# Mutating a helical minibinder against a tail terminator

A phenylalanine lies on a strand of the tail terminator from Rhodobacterales, with a valine and histidines nearby and charged residues farther out. This protein is our target, and an 85-residue minibinder lays its first helix across that patch.

Target sequence: MIRESDISDALAARLEEVVGIPAIIWENEDAEPNPEEEYIVVELVRLPPQDATLNGDGTVQRGFMQAAVLTELGQLARRGERLAENIAEHFPKALKLAVPGGKITINRPAFIGKGYRDGTHWRVPVHIHYQAS

Starting binder: NNMTPEEKIQRLWELFNQMNFYKGQLHSAAAEYKYILRRYRNEPDLMSKQERKDAIKRMKELVKEMKVVAKKYKKVAKKFEKAKQ

In silico complex, binder last:
């Protein structure tokens, strides 16, 4: 079994490679950034593992990461969308990331959700679905 | 129910986004509440009598709004946890 902390570390490290990416904050942080600041909020959602074989040795860990782009209100929504597109392009389907004990595979095209207001910011969510085995 | 694997994943993303939408509404209401309260407590000499009355009224409206949104959030969160099964 792959450690969940290694999965989150690998996904975060890949996300940090996106050119021009603003500061990354995890969703569980109690932060109140300035309205003028841009940042990425990351949340990892684990799903129940999936058995691949009857003998149970093919267990597949799975879930998704949401990388939400937060930009200043009053800017055109296109800025948040462009950053979201850069993130999505950096996580193409079939991408593989090495981790201790196996690999992470991005098993779906990244999905960019509808933007909306979140406090003093505009939020554009990016969903990155993965499996690990 | 005969959802395909892809439909199930899309459902999960929709529920998760709906949860975060309600959290965003709570975050927005809390930010406005904090701003009004800070001004009311720390800068009262910069507010007219009417502005002080309006501030109290608005803060009460925000508390009521937050209670409604929190209930909606809890309902969607239960659906999300069930859908993860």
């Amino acid at each position: 079994m792959i450690r969940e902390s290694d999965i989150s570390d690998a996904l975060a490290a890949r996300l940090e490679e996106v050119v021009g990416i603003p500061a990354i904050i995890w969703e569980n942080e109690d932060a109140e950034p300035n309205p003028e600041e841009e940042y990425i909020v990351v949340e990892l959602v684990r799903l129940p593992p999936q058995d691949a074989t009857l003998n149970g040795d093919g267990t597949v860990q799975r879930g998704f990461m949401q990388a939400a782009v937060l930009t200043e209100l009053g800017q055109l929504a296109r800025r948040g969308e462009r950053l979201a597109e850069n993130i999505a392009e950096h996580f193409p389907k079939a991408l593989k990331l090495a981790v201790p004990g196996g690999k992470i595979t991005i098993n779906r095209p990244a999905f960019i959700g509808k933007g909306y207001r979140d406090g003093t910011h505009w939020r554009v969510p990016v969903h990155i679905h993965y499996q690990a085995s | 129910n005969n959802m395909t694997p892809e439909e199930k994943i899309q459902r999960l993303w929709e529920l998760f986004n709906q949860m975060n939408f309600y959290k965003g509404q709570l975050h927005s209401a809390a930010a406005e509440y904090k701003y009004i309260l800070r001004r009311y407590r720390n800068e009262p000499d910069l507010m007219s009598k009417q502005e002080r009355k309006d501030a109290i009224k608005r803060m009460k409206e925000l508390v009521k709004e937050m209670k409604v949104v929190a209930k909606k959030y809890k309902k969607v969160a239960k659906k999300f946890e069930k859908a993860k099964q």

All structures and binding outcomes here come from a model, and none has been measured. Each mutant is made from the best design so far, called the incumbent, and compared with it. Mutations always refer to the binder and lie in its first helix, except at position 84 in the second.

## I9E and K84R

What happens when an isoleucine turns acidic and a lysine becomes arginine? The pair is predicted to be damaging, so the starting design remains the incumbent. I9 rests against target R108 and H129. E9 instead touches target L47 and forms salt bridges with R62 and R108, while binder E6 loses its own bridge to R108. R84 meets target L47 just as K84 does. New salt bridges evidently do not guarantee a gain.

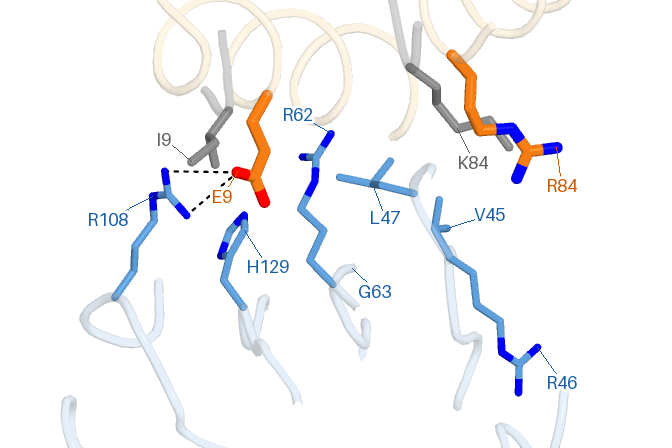
I9E and K84R near target L47, R62, R108 and H129, with old side chains gray, new ones orange and target residues blue. Each close-up shows one of several predicted models, with close polar atoms joined by dashes; a bond that most other predictions lack is treated as absent in the text.

## W13L and N20S

Can both positions make do with smaller side chains? This mutant is predicted to be severely damaging, and the model cannot place it reliably. In the incumbent, W13 spreads over target F64, F111, H127 and H129, and N20 hydrogen-bonds to target Q66. Leucine probably covers that broad surface poorly, though the mutations are not tested separately.

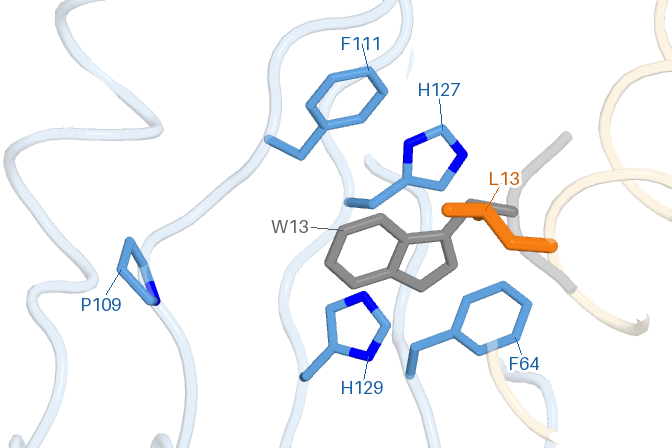
W13L beside target F64, F111, H127 and H129.

## F16I and K84N

Will isoleucine serve for phenylalanine, with asparagine replacing lysine? Together they are predicted to be highly damaging, leaving no trustworthy pose. F16 lies across target E43, V45, F64 and Q66, and K84 touches target L47. Branched isoleucine may fit that strand surface badly, but the change at 84 could also contribute.

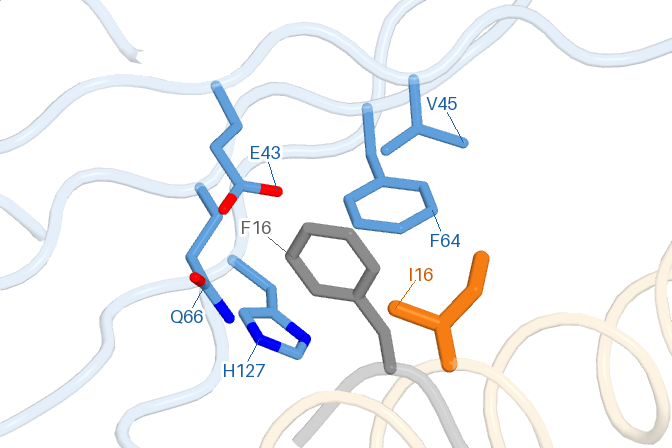
F16I with target E43, V45, F64 and Q66.

## Q10D

What does a negative charge do at position 10? It is predicted to be strongly advantageous, and this mutant becomes the incumbent. Q10 only grazes target F111, whereas D10 forms a salt bridge with target R108. The neighbours rearrange too: binder P5 and E6 engage target R62, K8 reaches L47, and I9 leaves R108 and H129, while L12 leaves L47. The likely benefit is that a nearly idle side chain now complements a positive loop residue.

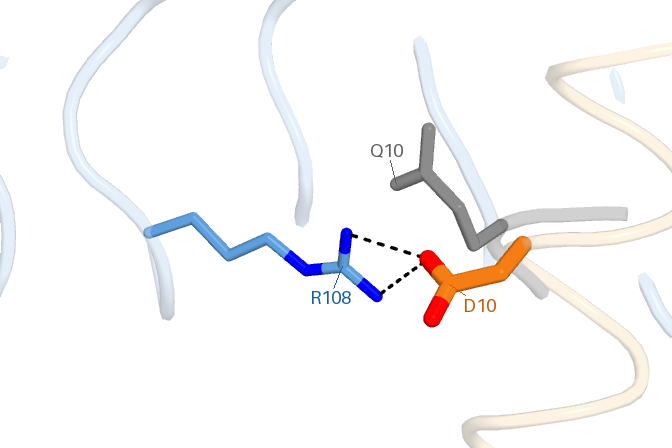
Q10D and target R108, with the old binder overlaid on the new pose.

## D10Y and H27D

Suppose the aspartate at 10 becomes tyrosine and another appears at 27? Heavy damage is predicted, with no dependable pose. Tyrosine cannot keep the salt bridge to target R108. Meanwhile H27, which hydrogen-bonds to target D118, gives way to an acid that would be expected to repel it. Either change could be responsible.

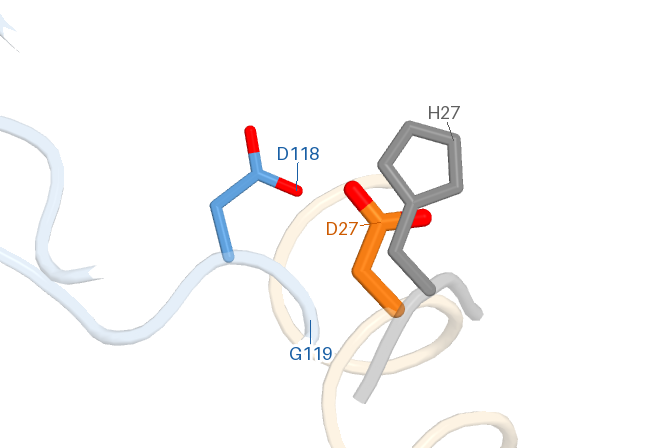
H27D near target D118 and G119, with the mutant overlaid on the earlier design's pose.

## P5E and F16K

How do charges fare in place of proline and phenylalanine? They are predicted to be damaging. E5 turns a packing contact with target R62 into a salt bridge, but binder E6 loses its bridge there. K16 pairs with target E43 and still touches F64, yet abandons V45 and Q66. Binder K8 also releases target L47 and Q50. The new charge pairs apparently do not repay these losses.

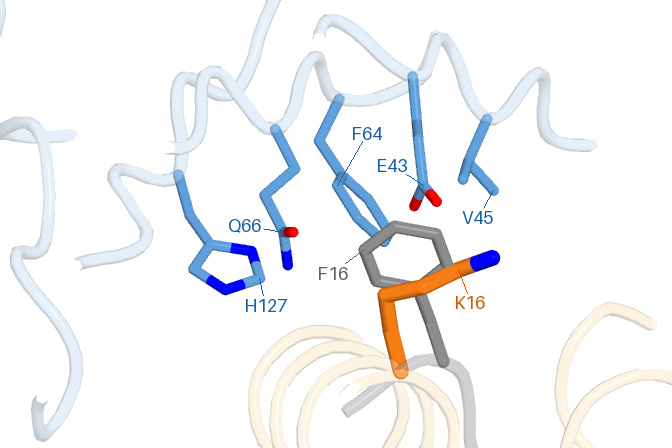
F16K among target E43, V45, F64 and Q66.

## W13A and S28L

Can the helix take alanine at 13 and leucine at 28? The model predicts this to be very damaging. A13 keeps contact with target F64 but loses F111, H129 and H127, including a hydrogen bond to the last. L28 rests on target R117 and G119, without the hydroxyl through which serine bonds to their backbone. Both lost ring surface and lost hydrogen bonding plausibly matter.

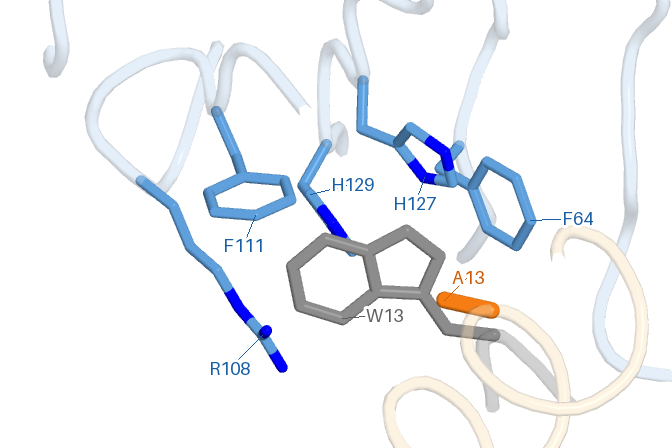
W13A facing target F64, F111, H127 and H129.

## N17K

Is lysine an acceptable substitute for this asparagine? On this incumbent it is predicted to be severely damaging, and no convincing pose emerges. N17 hydrogen-bonds to target H127. A longer, charged side chain may disturb that arrangement, but without a pose the cause is uncertain.

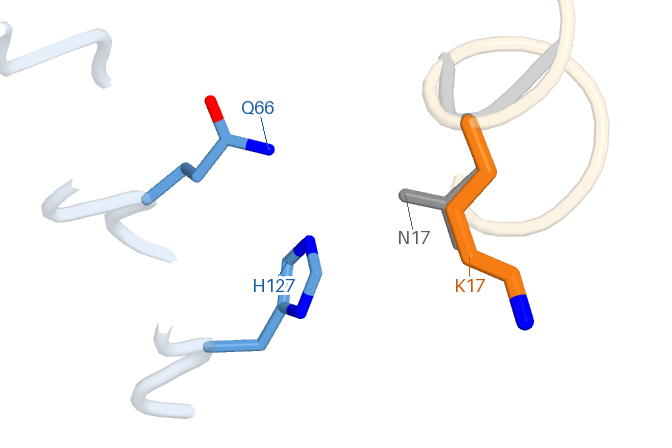
N17K near target Q66 and H127, with the mutant overlaid on the earlier design's pose.

## E6D and F16M

What about a shorter acid at 6 and methionine at 16? These are predicted to be tolerated, with no real change, so the incumbent stays. D6 loses target R62 but keeps the salt bridge to R108 and adds a hydrogen bond involving backbone. M16 touches target E43, V45, F64 and Q66, just as phenylalanine does, which suggests that a flexible nonpolar chain can stand in for the ring.

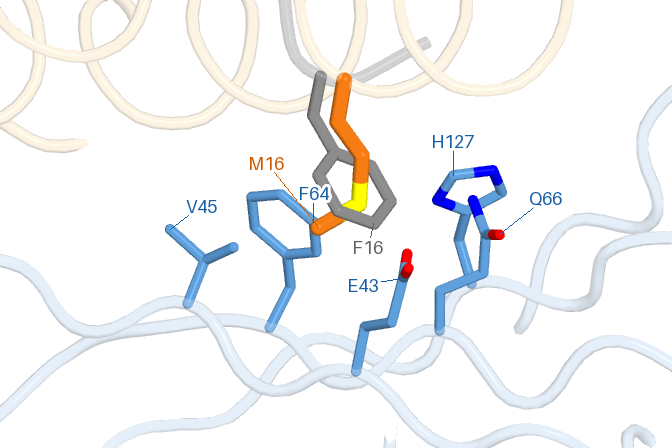
F16M against target E43, V45, F64 and Q66.

## L12W

Does position 12 benefit from a larger hydrophobe? No, tryptophan is predicted to be highly damaging, and the binder's placement becomes unreliable. L12 sits against target V45. The bulky ring system probably cannot fit there without displacing the helix.

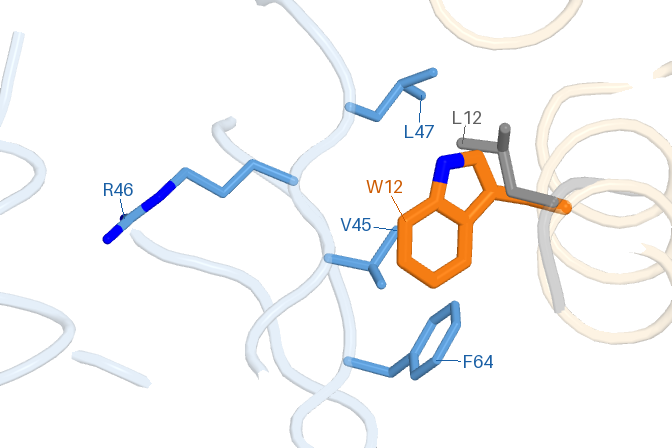
L12W near target V45, L47 and F64, with the mutant overlaid on the earlier design's pose.

## H27R and S28T

How do arginine and threonine do side by side? The combination is predicted to be advantageous and joins D10 in a new incumbent. R27 converts a hydrogen bond with target D118 into a salt bridge, despite lying near the like-charged R123. T28 keeps serine's packing on target R117 and its hydrogen bond to the G119 backbone, though not the one to R117. The salt bridge is an appealing explanation, but threonine may share the credit.

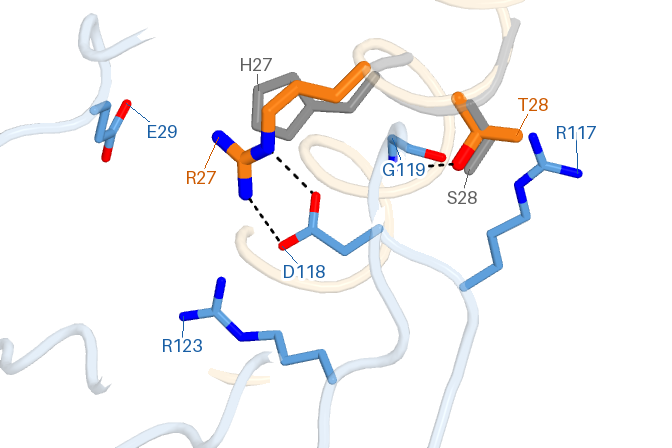
H27R and S28T beside target R117, D118, G119 and R123.

## P5E and G24Q

What if glutamate at 5 comes with glutamine at 24? The result is predicted to be badly damaging. E5 again bridges to target R62, while binder K8 and I9 slip off target L47. G24 barely brushes the target stretch from Y116 to G119, whereas Q24 presses on D118. Glutamine may be too large for this close approach, although P5E confounds that reading.

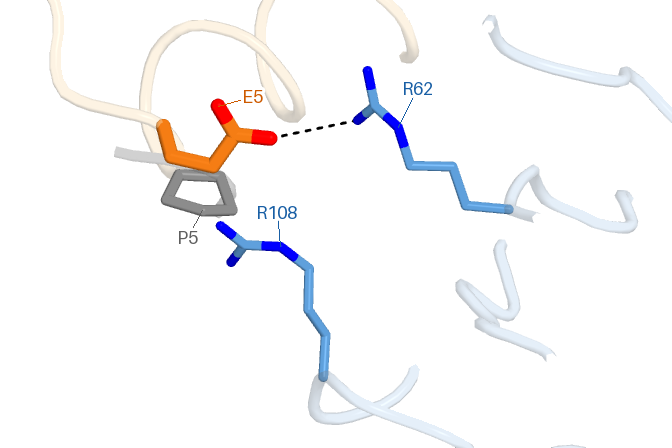
P5E with target R62 and R108, the old binder overlaid on the new pose.

## I9L and N17K

How does lysine at 17 behave alongside leucine at 9? The pair is predicted to be tolerated, making no appreciable difference, and is not carried forward. L9 keeps target G63 but trades L47 and R62 for F64 and H129. K17 leans on target H127 instead of hydrogen-bonding to it. The contacts do not explain the contrast with N17K alone. Either L9 or the newer R27 and T28 might compensate.

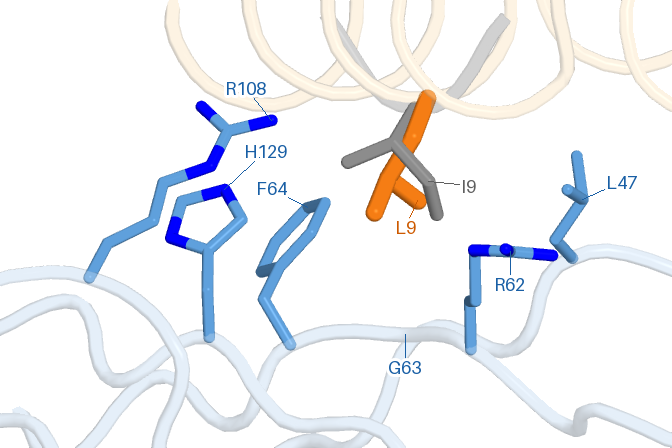
I9L among target L47, R62, G63, F64 and H129.

## L12D and R27K

Can aspartate replace leucine while lysine replaces arginine? A severely damaging outcome is predicted, without a credible pose. D12 would put a charge where leucine meets the nonpolar target V45. K27 retains the positive charge that suits target D118, so position 12 is the likelier culprit, though it is not isolated.

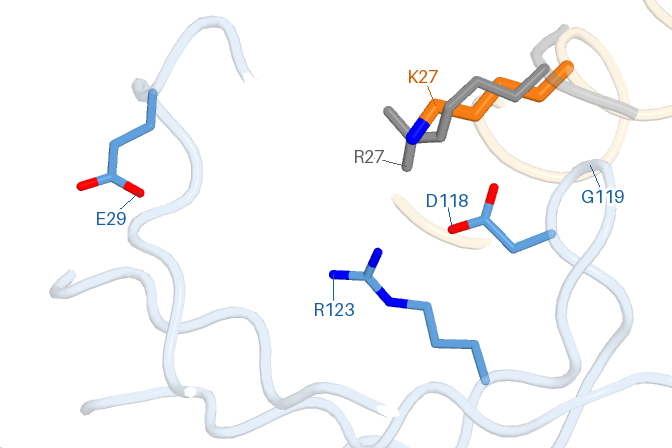
R27K near target D118, G119 and R123.

## F16Y and T28S

How much do an added hydroxyl and a missing methyl matter? A great deal, as they are predicted to be strongly damaging. Y16 keeps phenylalanine's partners and adds a hydrogen bond to target E43, while S28 keeps threonine's contacts. Farther away, binder P5 and I9 lose target R62, and K8 loses L47. The helix may have shifted, but the local contacts do not account for so large a drop.

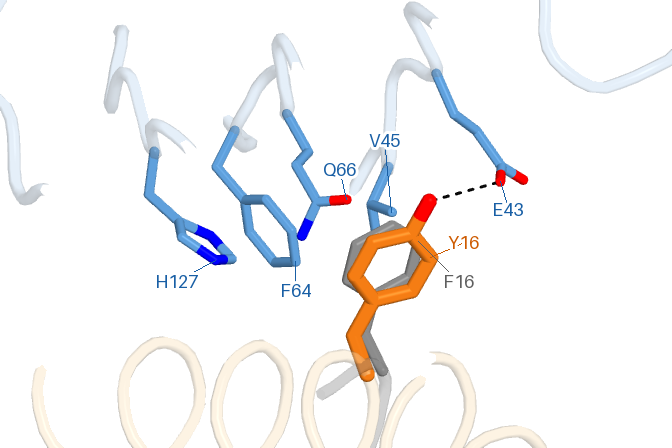
F16Y with target E43, V45, F64 and Q66.

## K8V and K34R

Are these two lysines replaceable? Valine and arginine together are predicted to be damaging. K8 lies against target L47 and K34 forms a salt bridge with target E32, but neither replacement holds a lasting contact. Valine is probably too short, and arginine fails to preserve the bridge despite having the same charge.

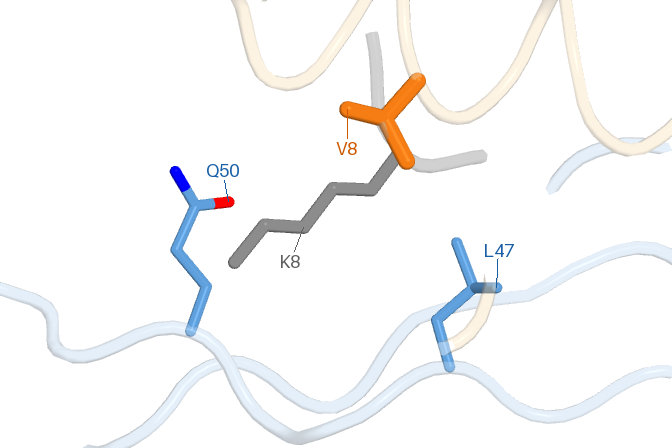
K8V near target L47 and Q50.

## P5H and W13L

What does leucine at 13 do when paired with histidine at 5? This mutant is predicted to be damaging, and the incumbent stands. H5 adds hydrogen bonds with target Q50 and R62. L13 retains target F64 and H127, but loses F111, H129 and the hydrogen bond to H127. Its smaller footprint fits the earlier results for mutants lacking W13.

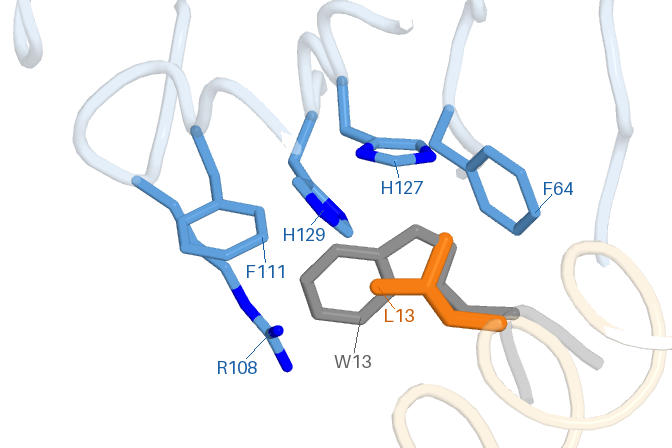
W13L with target F64, F111, H127 and H129.

## N20S and G24A

What follows from shrinking position 20 and slightly enlarging 24? The pair is predicted to be advantageous and becomes the incumbent. S20 gives up asparagine's hydrogen bonds to target E43 and Q66 and hardly meets the target. A24 settles against target Y116 and D118, which glycine only skims. Alanine plausibly fills a small gap and steadies the helix, though its contribution is not separated from serine's.

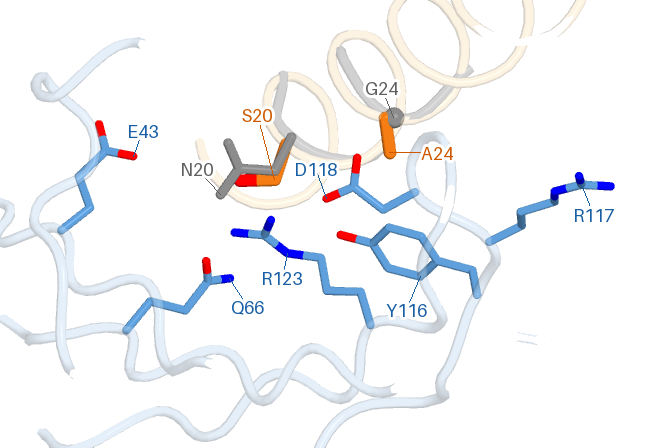
G24A and N20S near target E43, Q66, Y116 and D118.

## E6K and F16N

Can the binder absorb a charge reversal at 6 and a polar residue at 16? Both together are predicted to be tolerated, a neutral result that leaves the incumbent in place. K6 replaces a salt bridge to target R108 with a like-charge encounter. N16 loses target V45, but still touches F64 and hydrogen-bonds to E43 and Q66. Those bonds may offset the lost packing.

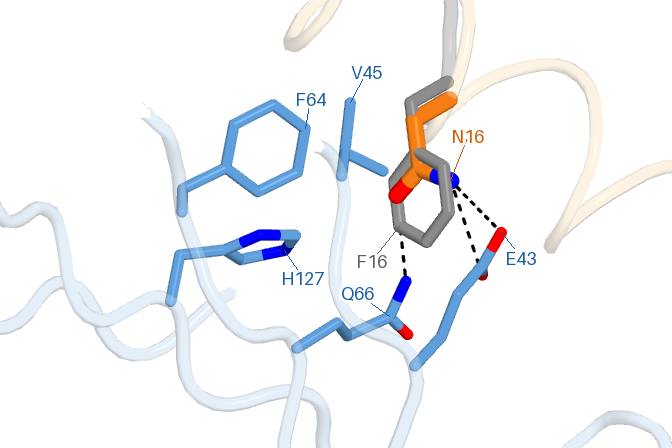
F16N beside target E43, V45, F64 and Q66.

## The resulting design

The best design carries Q10D, N20S, G24A, H27R and S28T. It is predicted to bind far better than the starting design, and its interface is modelled with confidence.

Final binder: NNMTPEEKIDRLWELFNQMSFYKAQLRTAAAEYKYILRRYRNEPDLMSKQERKDAIKRMKELVKEMKVVAKKYKKVAKKFEKAKQ

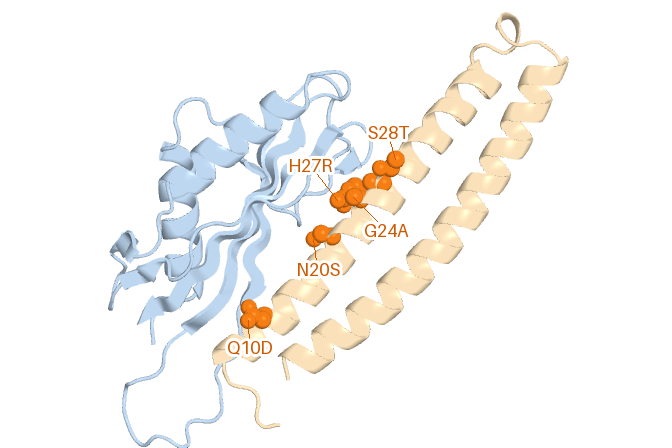
The final complex, with the target pale blue, the binder pale orange and side chains that differ from the start as orange spheres.

## What this target wants

The predictions favor a helix with tryptophan at 13, covering target F64, F111, H127 and H129, and a moderately sized hydrophobe at 12 against V45. An aspartate at 10, facing target R108, gives the clearest single gain. Farther along, they favor arginine at 27 opposite target D118, together with threonine at 28 bonding to the G119 backbone. They also favor alanine at 24 against target Y116 and D118, together with serine at 20.

Binder positions 9 and 17 are more dependent on context, with a nonpolar side chain and asparagine the safer choices. Position 16 accepts phenylalanine and, in the pairs tried, methionine or asparagine, while mutants with isoleucine, lysine or tyrosine there fare worse. Lysines at 8 and 34 are worth keeping to reach target L47 and E32.

The predictions argue against shrinking W13, putting bulk or charge at 12, and adding charge pairs at the expense of existing packing.